# Nanobody interface review: a DUF5640 protein

The target is a DUF5640 domain-containing protein from Paenibacillaceae.

Target sequence: MSKLRALFMFIGILFAISGCTQKNEDLIIGNWVGDQASQKFGVIEELSQYNYLEITNTEVIIKNFVYLMQDNKMVMEFSDGEKQMKYELINKNHITINNKRYTIDLKKNEMTIKNENVELHYKKEGK

Starting nanobody, numbered sequentially along the chain: EVQLVESGGGVVQPGGSLRLSCVASRILIEYVWMAWYRQTPGNQRDWLATINPLGEANYADSVKGRFTVSRDNAKNTVYLQMNSLRPEDTALYYCRDMNLGYWGQGTLVTVSS

Predicted structure:
């Protein structure tokens, strides 16, 4: 009886800890469309050359797209050249992406990623 | 399908001017970074200018003050106004979509007396 009760308390603690610590990690997951003006070419920050992020639990997939007119509708056309990067949320204000450190301002539907060279603005796709 | 078509090249005397046009099909240029490059035989394509979605322009030092990039979103067209042309400006001129990397076929500019 005591071993079974300790197991339930251990399981309950794990669920409570997991629920309390996932807020920012849950917010960042999804597809993010970069502000058209925030892209930057010719800098060492490779992230700034892309205008679309797919963020999962473990990786950022960076892509480029343009808007096309197709059948009188504006659609996204993505390049073939996607790239995968590892990321880690260090805390609510700091992130590493591909081993490079940035400050991050993460909101429900908006995200800003910046350092001394770039300031990249994103909106979450799928409002 | 997406195409970029340059035009307006030709033969001009030193000190003269030309205006190049780049008409884009299907791609909406108001949402992308557009660029002008040029190429001489046996060399890589050289970047000259960019224009971003906000209409902000940047230039290579070799053309700054002589060349002006602009656009007309209603015509889906990017322009390169080239003034004070020199013999070393002789090249094949390309426009490029920087987001997906599409190139036009180029338009030839020859500066000679």
């Amino acid at each position: 009886m005591s071993k079974l009760r300790a197991l339930f308390m251990f399981i309950g603690i794990l669920f409570a800890i997991s629920g309390c610590t996932q807020k920012n990690e849950d917010l960042i997951i999804g597809n993010w469309v970069g502000d058209q003006a925030s892209q930057k070419f010719g800098v060492i920050e490779e992230l700034s050359q892309y205008n679309y992020l797919e963020i999962t639990n473990t990786e950022v997939i960076i892509k480029n797209f343009v808007y096309l007119m197709q059948d009188n509708k504006m659609v996204m056309e993505f390049s073939d050249g996607e790239k995968q990067m590892k990321y880690e949320l260090i805390n609510k204000n700091h992130i590493t992406i591909n081993n490079k450190r940035y400050t991050i301002d993460l909101k429900k539907n908006e995200m800003t990623i910046k350092n001394e060279n770039v300031e990249l603005h994103y909106k979450k796709e799928g409002k | 399908e997406v195409q970029l078509v340059e035009s307006g090249g030709g033969v001009v005397q030193p000190g003269g001017s030309l205006r190049l046009s780049c008409v884009a099909s299907r791609i909406l240029i108001e949402y992308v970074w557009m660029a002008w490059y040029r190429q001489t035989p046996g060399n890589q394509r050289d970047w000259l200018a960019t224009i971003n979605p906000l209409g902000e322009a940047n230039y290579a030092d070799s053309v700054k003050g002589r060349f002006t990039v602009s656009r007309d979103n209603a015509k889906n067209t990017v322009y390169l106004q080239m003034n004070s042309l020199r013999p070393e400006d002789t090249a094949l001129y390309y426009c490029r979509d920087m987001n997906l990397g599409y190139w036009g076929q180029g338009t030839l500019v020859t500066v000679s007396s």

All structures and binding effects described here come from computation, not measurement.

## CDR1 and CDR3 against the target's strands

The first variant makes two swaps in the nanobody's CDR1: Ile27 to Tyr and Glu30 to Leu. Ile27 lies against target Val66 and Leu68, while Glu30 has no steady contact. The pair is predicted to diminish binding sharply, so the starting design remains the reference. No reliable pose emerges. Tyrosine may be too bulky here, though either swap could be responsible.

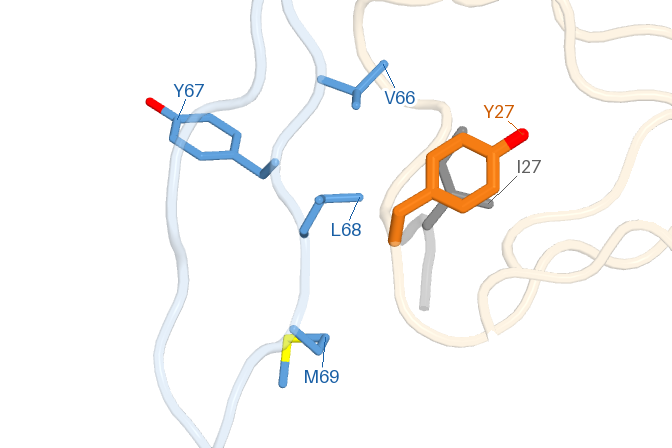
Ile27 to Tyr beside target Val66, Tyr67, Leu68 and Met69, with the old side chain gray, the new one orange and the target blue. Only one of the repeated predictions is pictured each time, with dashes for its possible hydrogen bonds; the description keeps to bonds found in a majority of the models.

Val32 to Ala trims a CDR1 side chain that touches target Val66. This is predicted to boost binding, and the variant becomes the reference. Ala32 has no steady contact, but binder Leu28 now reaches target Leu68, so the loop may settle a little differently.

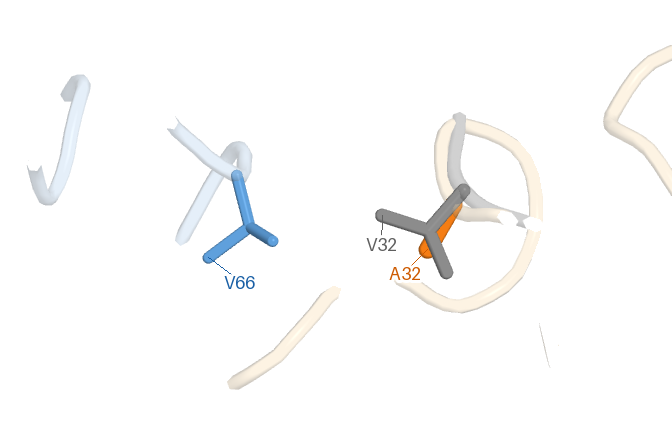
Val32 to Ala near target Val66.

In CDR3, Asp97 to Arg is paired with Leu100 to Met. Asp97 grazes target Val66, and Leu100 covers Phe65, Val66 and Glu77 through Ser79. The result is computed to be highly unfavorable. With no dependable pose, the charge reversal and the more flexible methionine both remain suspects.

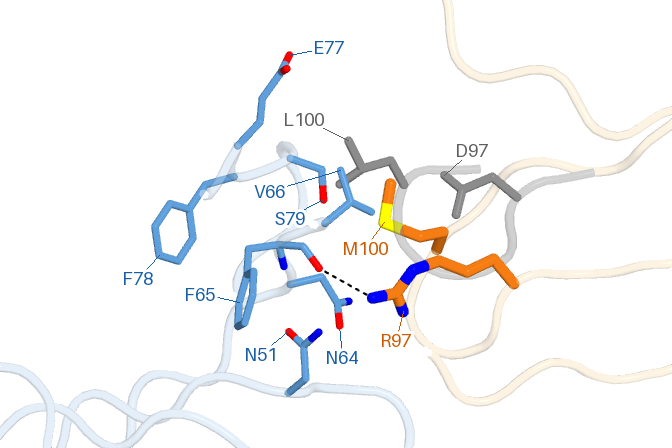
Leu100 to Met and Asp97 to Arg, with target Asn64 through Val66 and Glu77 through Ser79.

Tyr31 to Phe removes the hydroxyl from a CDR1 ring resting on target Tyr67 and Met74. The swap is predicted to be harmless, with no real gain, and the reference keeps Tyr. Phenylalanine holds both contacts, suggesting that the ring matters more than its hydroxyl.

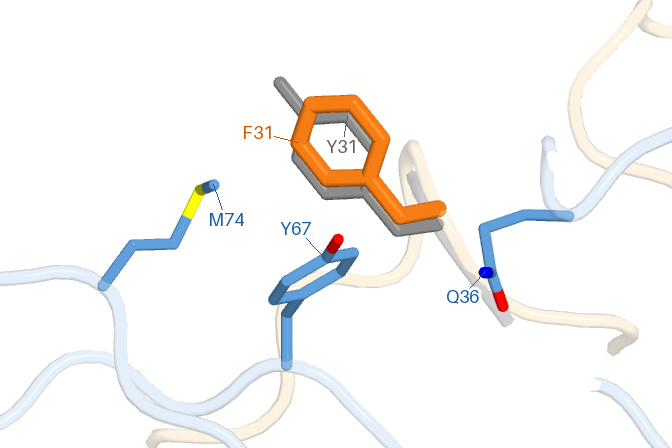
Tyr31 to Phe beside target Gln36, Tyr67 and Met74.

Met98 to Lys and Asn99 to Ser alter adjacent CDR3 residues. Met98 leans on target Phe41, while Asn99 hydrogen-bonds to Gln39 and touches Val66. Together they are predicted to destabilize the complex. Lys98 still meets Phe41, but Ser99 bonds to Gln36 instead, and binder Leu100 loses target Phe78. Either the added charge beside a nonpolar ring or the lost Gln39 bond could be the cost.

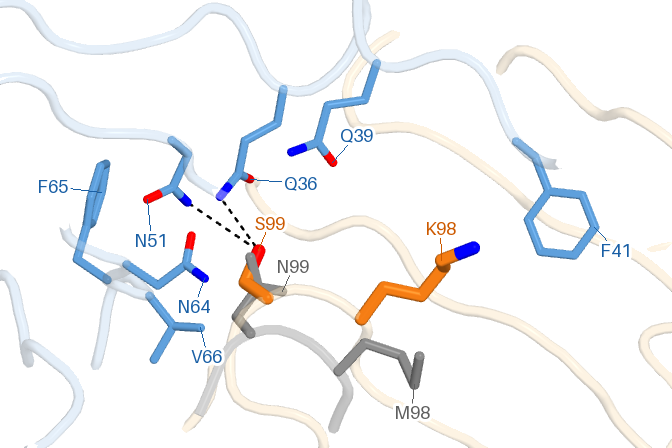
Asn99 to Ser and Met98 to Lys among target Gln36, Gln39, Phe41 and Val66.

The next variant combines Tyr31 to Ile, at the ring on target Tyr67 and Met74, with Asn99 to Leu, at the amide bonded to Gln39. It is predicted to be very harmful. The model cannot place this nanobody with confidence, plausibly because it gives up both an aromatic surface and a hydrogen-bonding side chain.

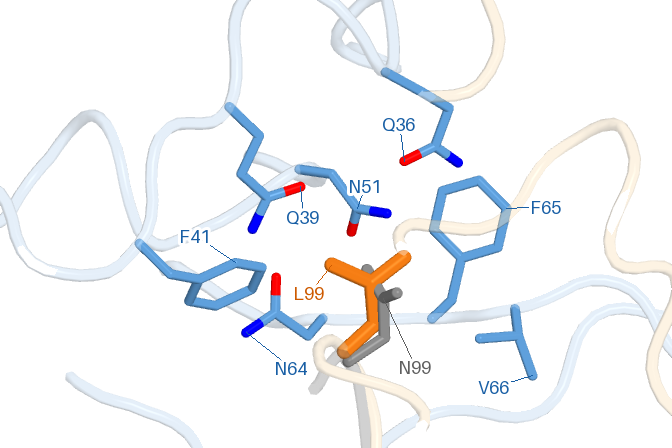
Asn99 to Leu near target Gln39, Phe41, Asn64 and Val66.

Asp97 to Gln lengthens and neutralizes the residue that only brushes target Val66. Predicted binding is essentially unchanged, and the swap is not kept. Gln97 does pack against Val66, so apparently that contact alone adds little, and a negative charge is not required here.

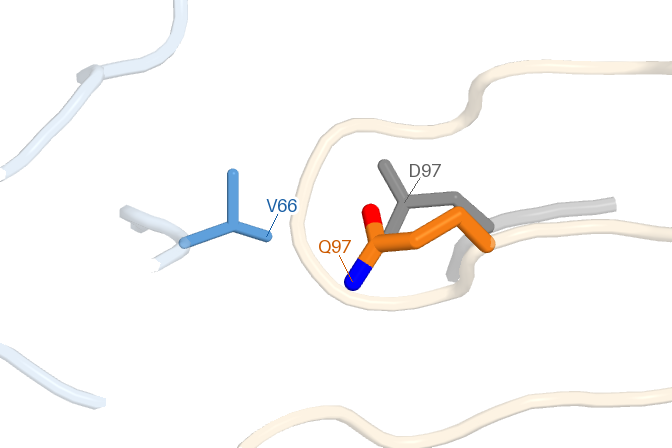
Asp97 to Gln beside target Val66.

Tyr31 to Phe returns, now with Ala32 to Ile. Tyr31 sits on target Tyr67 and Met74, and Ala32 has no regular partner. The pair is computed to be neutral, leaving the reference in place. Phe31 keeps its contacts and Ile32 reaches Val66, while binder Val2 and Leu28 lose target Leu68 and binder Asn99 loses Val66. These shifts may offset one another, and position 32 evidently need not be small.

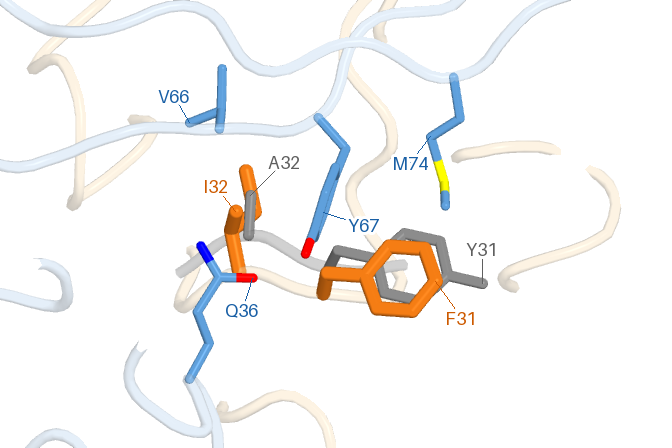
Tyr31 to Phe and Ala32 to Ile, with target Gln36, Val66, Tyr67 and Met74.

Tyr31 to Met and Asp97 to Met put flexible, nonpolar chains in place of the ring on target Tyr67 and Met74 and the acid near Val66. This is predicted to destabilize the complex severely. No trustworthy pose results. Loss of the ring is a plausible cause, but the two effects cannot be separated.

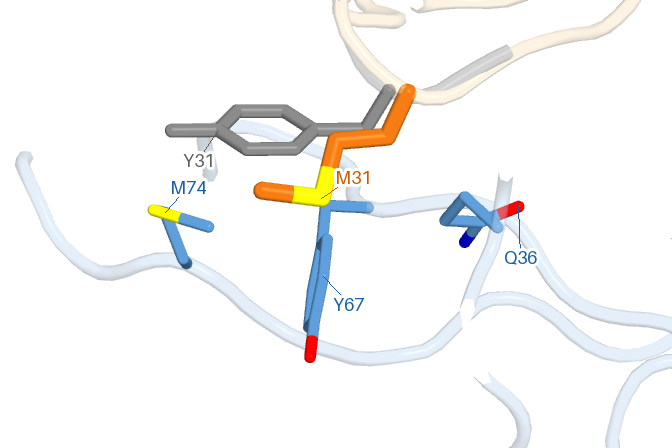
Tyr31 to Met near target Gln36, Tyr67 and Met74.

## CDR3 and the patch from Glu77 to Ser79

Asp97 to Glu extends the acid that skims target Val66, and Leu100 to Tyr replaces the side chain spanning Phe65, Val66 and Glu77 through Ser79. The combination is predicted to be helpful and becomes the reference. Glu97 packs on Val66, and Tyr100 retains all of leucine's partners except Phe65. A broad ring with a polar tip may suit this partly polar patch, although neither swap is tested alone.

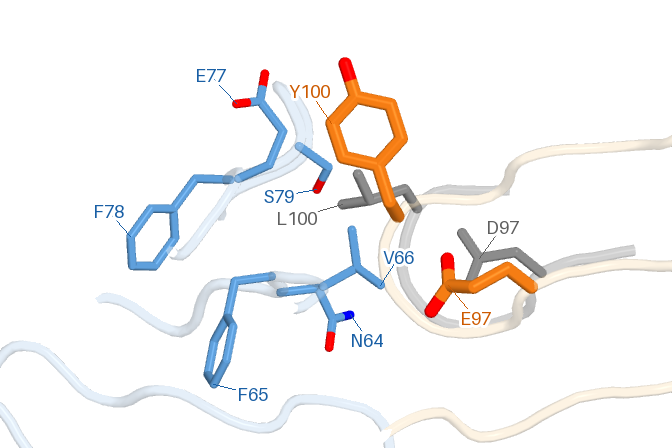
Leu100 to Tyr and Asp97 to Glu against target Val66 and Glu77 through Ser79.

Back in CDR1, Ile27 to Pro changes a residue that now touches only target Leu68. A steep loss of binding is predicted, and the pose becomes uncertain. Proline restricts the backbone and lacks an amide hydrogen, so it may distort the stretch where binder Arg26 and Leu28 make backbone hydrogen bonds to target Met69 and Tyr67.

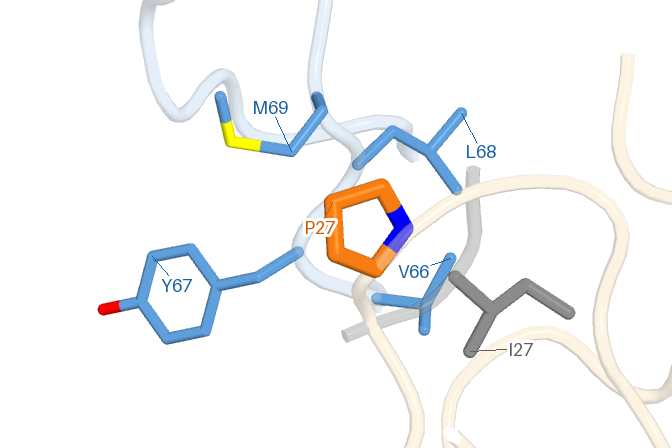
Ile27 to Pro, with the variant overlaid on the earlier design's pose, beside target Val66 through Met69.

Glu97 to Asp shortens the contact with target Val66, while Tyr100 to Arg replaces the ring over Val66 and Glu77 through Ser79. The pair is computed to be unfavorable. Arg100 forms a salt bridge with Glu77, and binder Tyr102 gains a hydrogen bond to it, but Phe78 drops out and Asp97 hardly reaches Val66. The new polar links seem not to repay the lost packing.

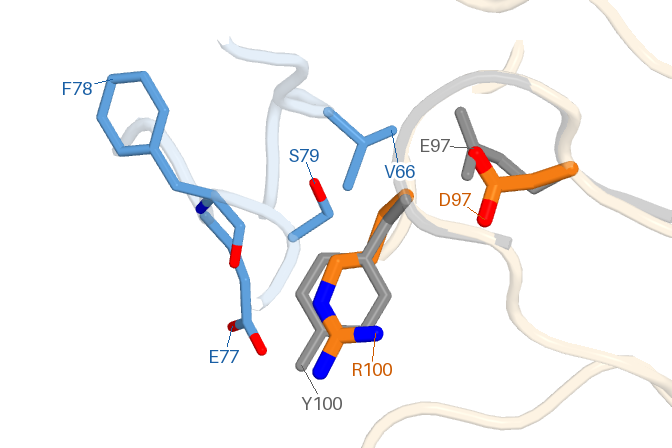
Tyr100 to Arg and Glu97 to Asp, with target Val66, Glu77, Phe78 and Ser79.

## The three loops, from the Gln36 helix to the strands

Leu54 to Val shortens a CDR2 residue touching target Ala37, and Tyr100 to Phe strips the hydroxyl from the ring on Val66 and Glu77 through Ser79. They are predicted to diminish binding greatly. Both new residues keep those contacts, and Phe100 adds Phe65. Elsewhere, binder Val2 loses target Leu68 and binder Arg26 loses one bond to the Met69 backbone, while CDR1 gains other contacts. These changes do not readily explain so large a drop.

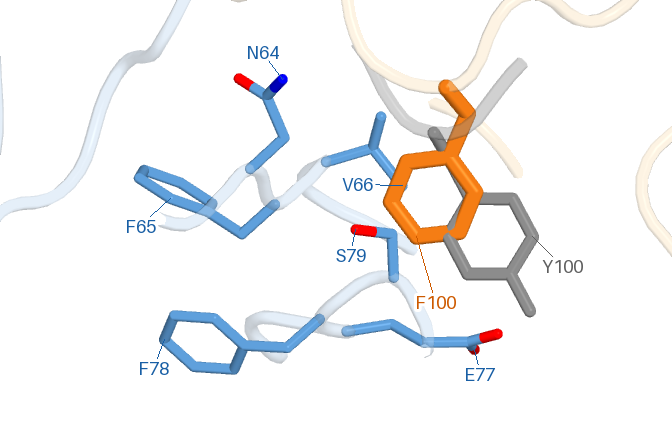
Tyr100 to Phe against target Phe65, Val66 and Glu77 through Ser79.

Arg26 to Gly and Tyr31 to Trp both fall in CDR1. Arg26 hydrogen-bonds to the backbone of target Met69, and Tyr31 contacts Tyr67 and Met74. The variant is predicted to be strongly harmful and yields no convincing pose. Glycine may loosen the backbone pairing, or tryptophan may overfill the space.

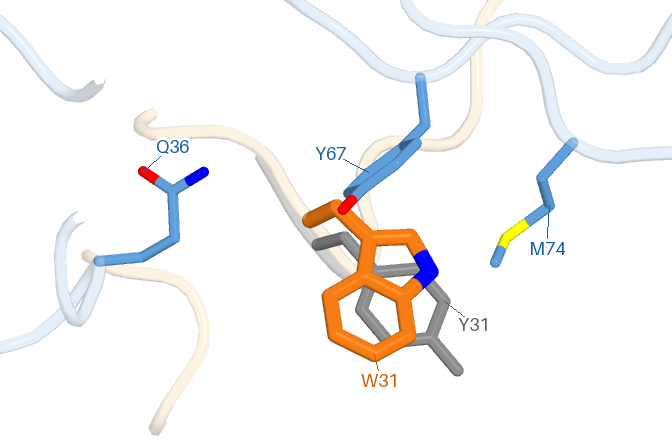
Tyr31 to Trp beside target Gln36, Tyr67 and Met74.

Pro53 to Asp changes a CDR2 residue resting on target Gln36. It comes with Tyr102 to Phe in CDR3, where the tyrosine lightly touches Val66, Leu68 and Glu77. Binding is predicted to diminish. Asp53 still meets Gln36, and Phe102 only grazes Val66. Losing proline's rigidity or tyrosine's hydroxyl might matter, but the contacts say little.

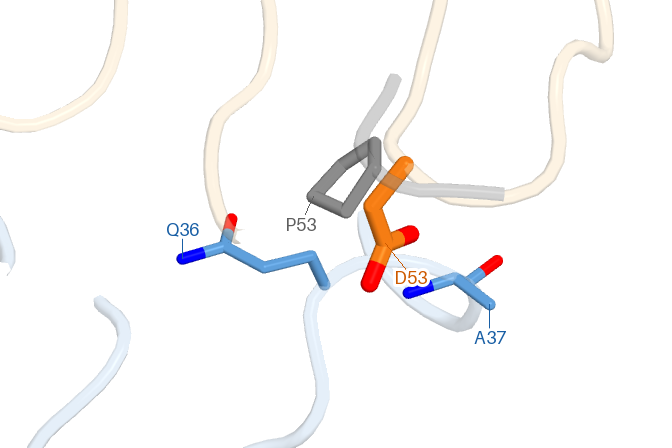
Pro53 to Asp near target Gln36 and Ala37.

Leu28 to Gly is combined with Tyr31 to Leu. Leu28 pairs its backbone with target Tyr67 and touches Met69 and Met74, while Tyr31 covers Tyr67 and Met74. The outcome is computed to be very unfavorable, with no credible pose. Shrinking both side chains probably strips much of the cover from this hydrophobic patch.

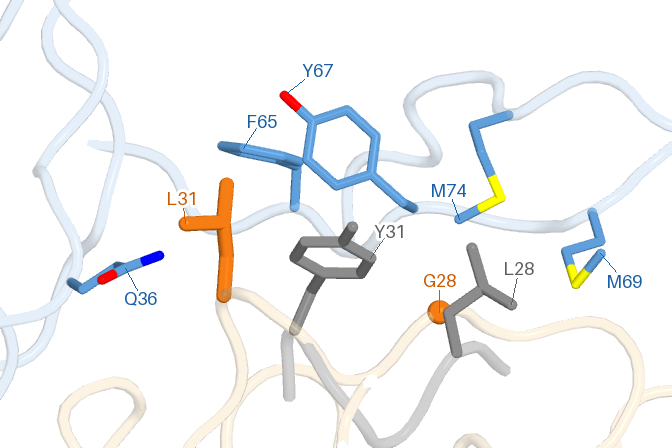
Leu28 to Gly and Tyr31 to Leu, with target Tyr67, Met69 and Met74.

Asn99 to Thr replaces an amide that now hydrogen-bonds to both target Gln39 and Asn64, and Tyr102 to Trp enlarges the ring skirting Val66, Leu68 and Glu77. These swaps are predicted to destabilize the complex substantially. Thr99 touches Asn64 and Val66 but makes neither bond, Trp102 finds no steady partner, and binder Glu97 leaves Val66. The missing hydrogen bonds are a likely contributor.

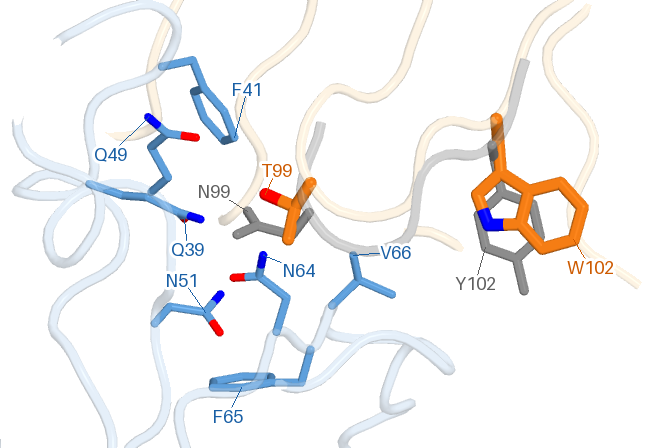
Asn99 to Thr and Tyr102 to Trp, with target Gln39, Asn64 and Val66.

Leu28 to Ile reshapes the residue that pairs with target Tyr67 and touches Met69 and Met74, while Leu54 to Asn makes the contact with Ala37 polar. The pair is predicted to boost binding and is carried forward. Ile28 keeps the backbone bond and packs against Tyr67, Leu68, Met69 and Met74. Asn54 stays on Ala37, and binder Arg26 gains a hydrogen bond to target Gln70. Isoleucine's preference for extended backbones may help, though Asn54 could share the credit.

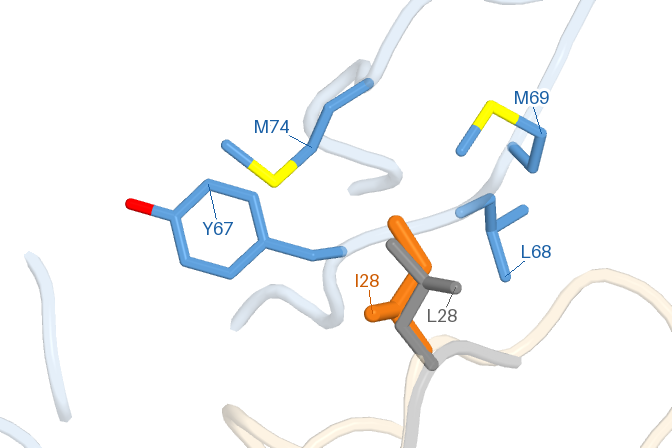
Leu28 to Ile against target Tyr67, Leu68, Met69 and Met74.

## What the target favors

The best design carries Leu28 to Ile, Val32 to Ala, Leu54 to Asn, Asp97 to Glu and Leu100 to Tyr. It is predicted to bind far better than the start, with a confidently modelled interface.

Final sequence: EVQLVESGGGVVQPGGSLRLSCVASRIIIEYAWMAWYRQTPGNQRDWLATINPNGEANYADSVKGRFTVSRDNAKNTVYLQMNSLRPEDTALYYCREMNYGYWGQGTLVTVSS

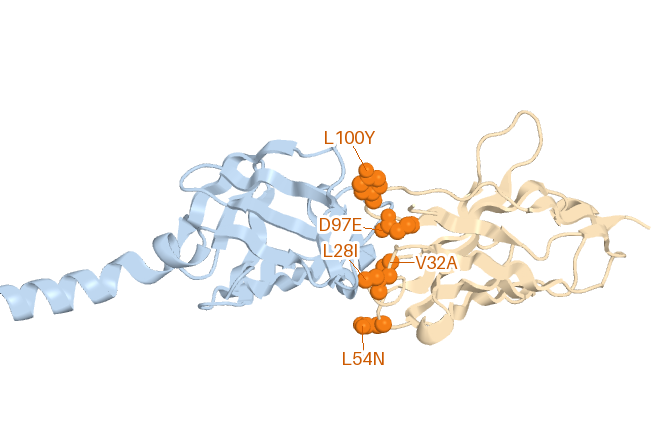
The whole final complex, with the target pale blue, the binder pale orange and the changed side chains as orange spheres.

The predictions favor a CDR1 whose backbone pairs with target Met69 and Tyr67 through binder positions 26 and 28. Branched hydrophobic side chains at 27 and 28 cover target Leu68 and the nearby methionines, and Tyr or Phe at 31 rests on Tyr67 and Met74. Binder Trp33, never varied, bonds to the target's Gln36 backbone and shares Phe41 with binder Met98. Ala at 32 is preferred to Val.

In CDR3, the predictions favor Asn99 for hydrogen bonds to target Gln39 and Asn64, and Tyr100, together with Glu97, over Val66 and Glu77 through Ser79. In CDR2, Pro53 meets target Gln36, and position 54 can be polar beside Ala37.

Proline at 27 is the clearest thing to avoid. On the weaker evidence of paired swaps, the predictions also argue against glycine at 26 or 28, nonaromatic residues or Trp at 31, replacing Asn99, and trading the ring at 100 for a salt bridge.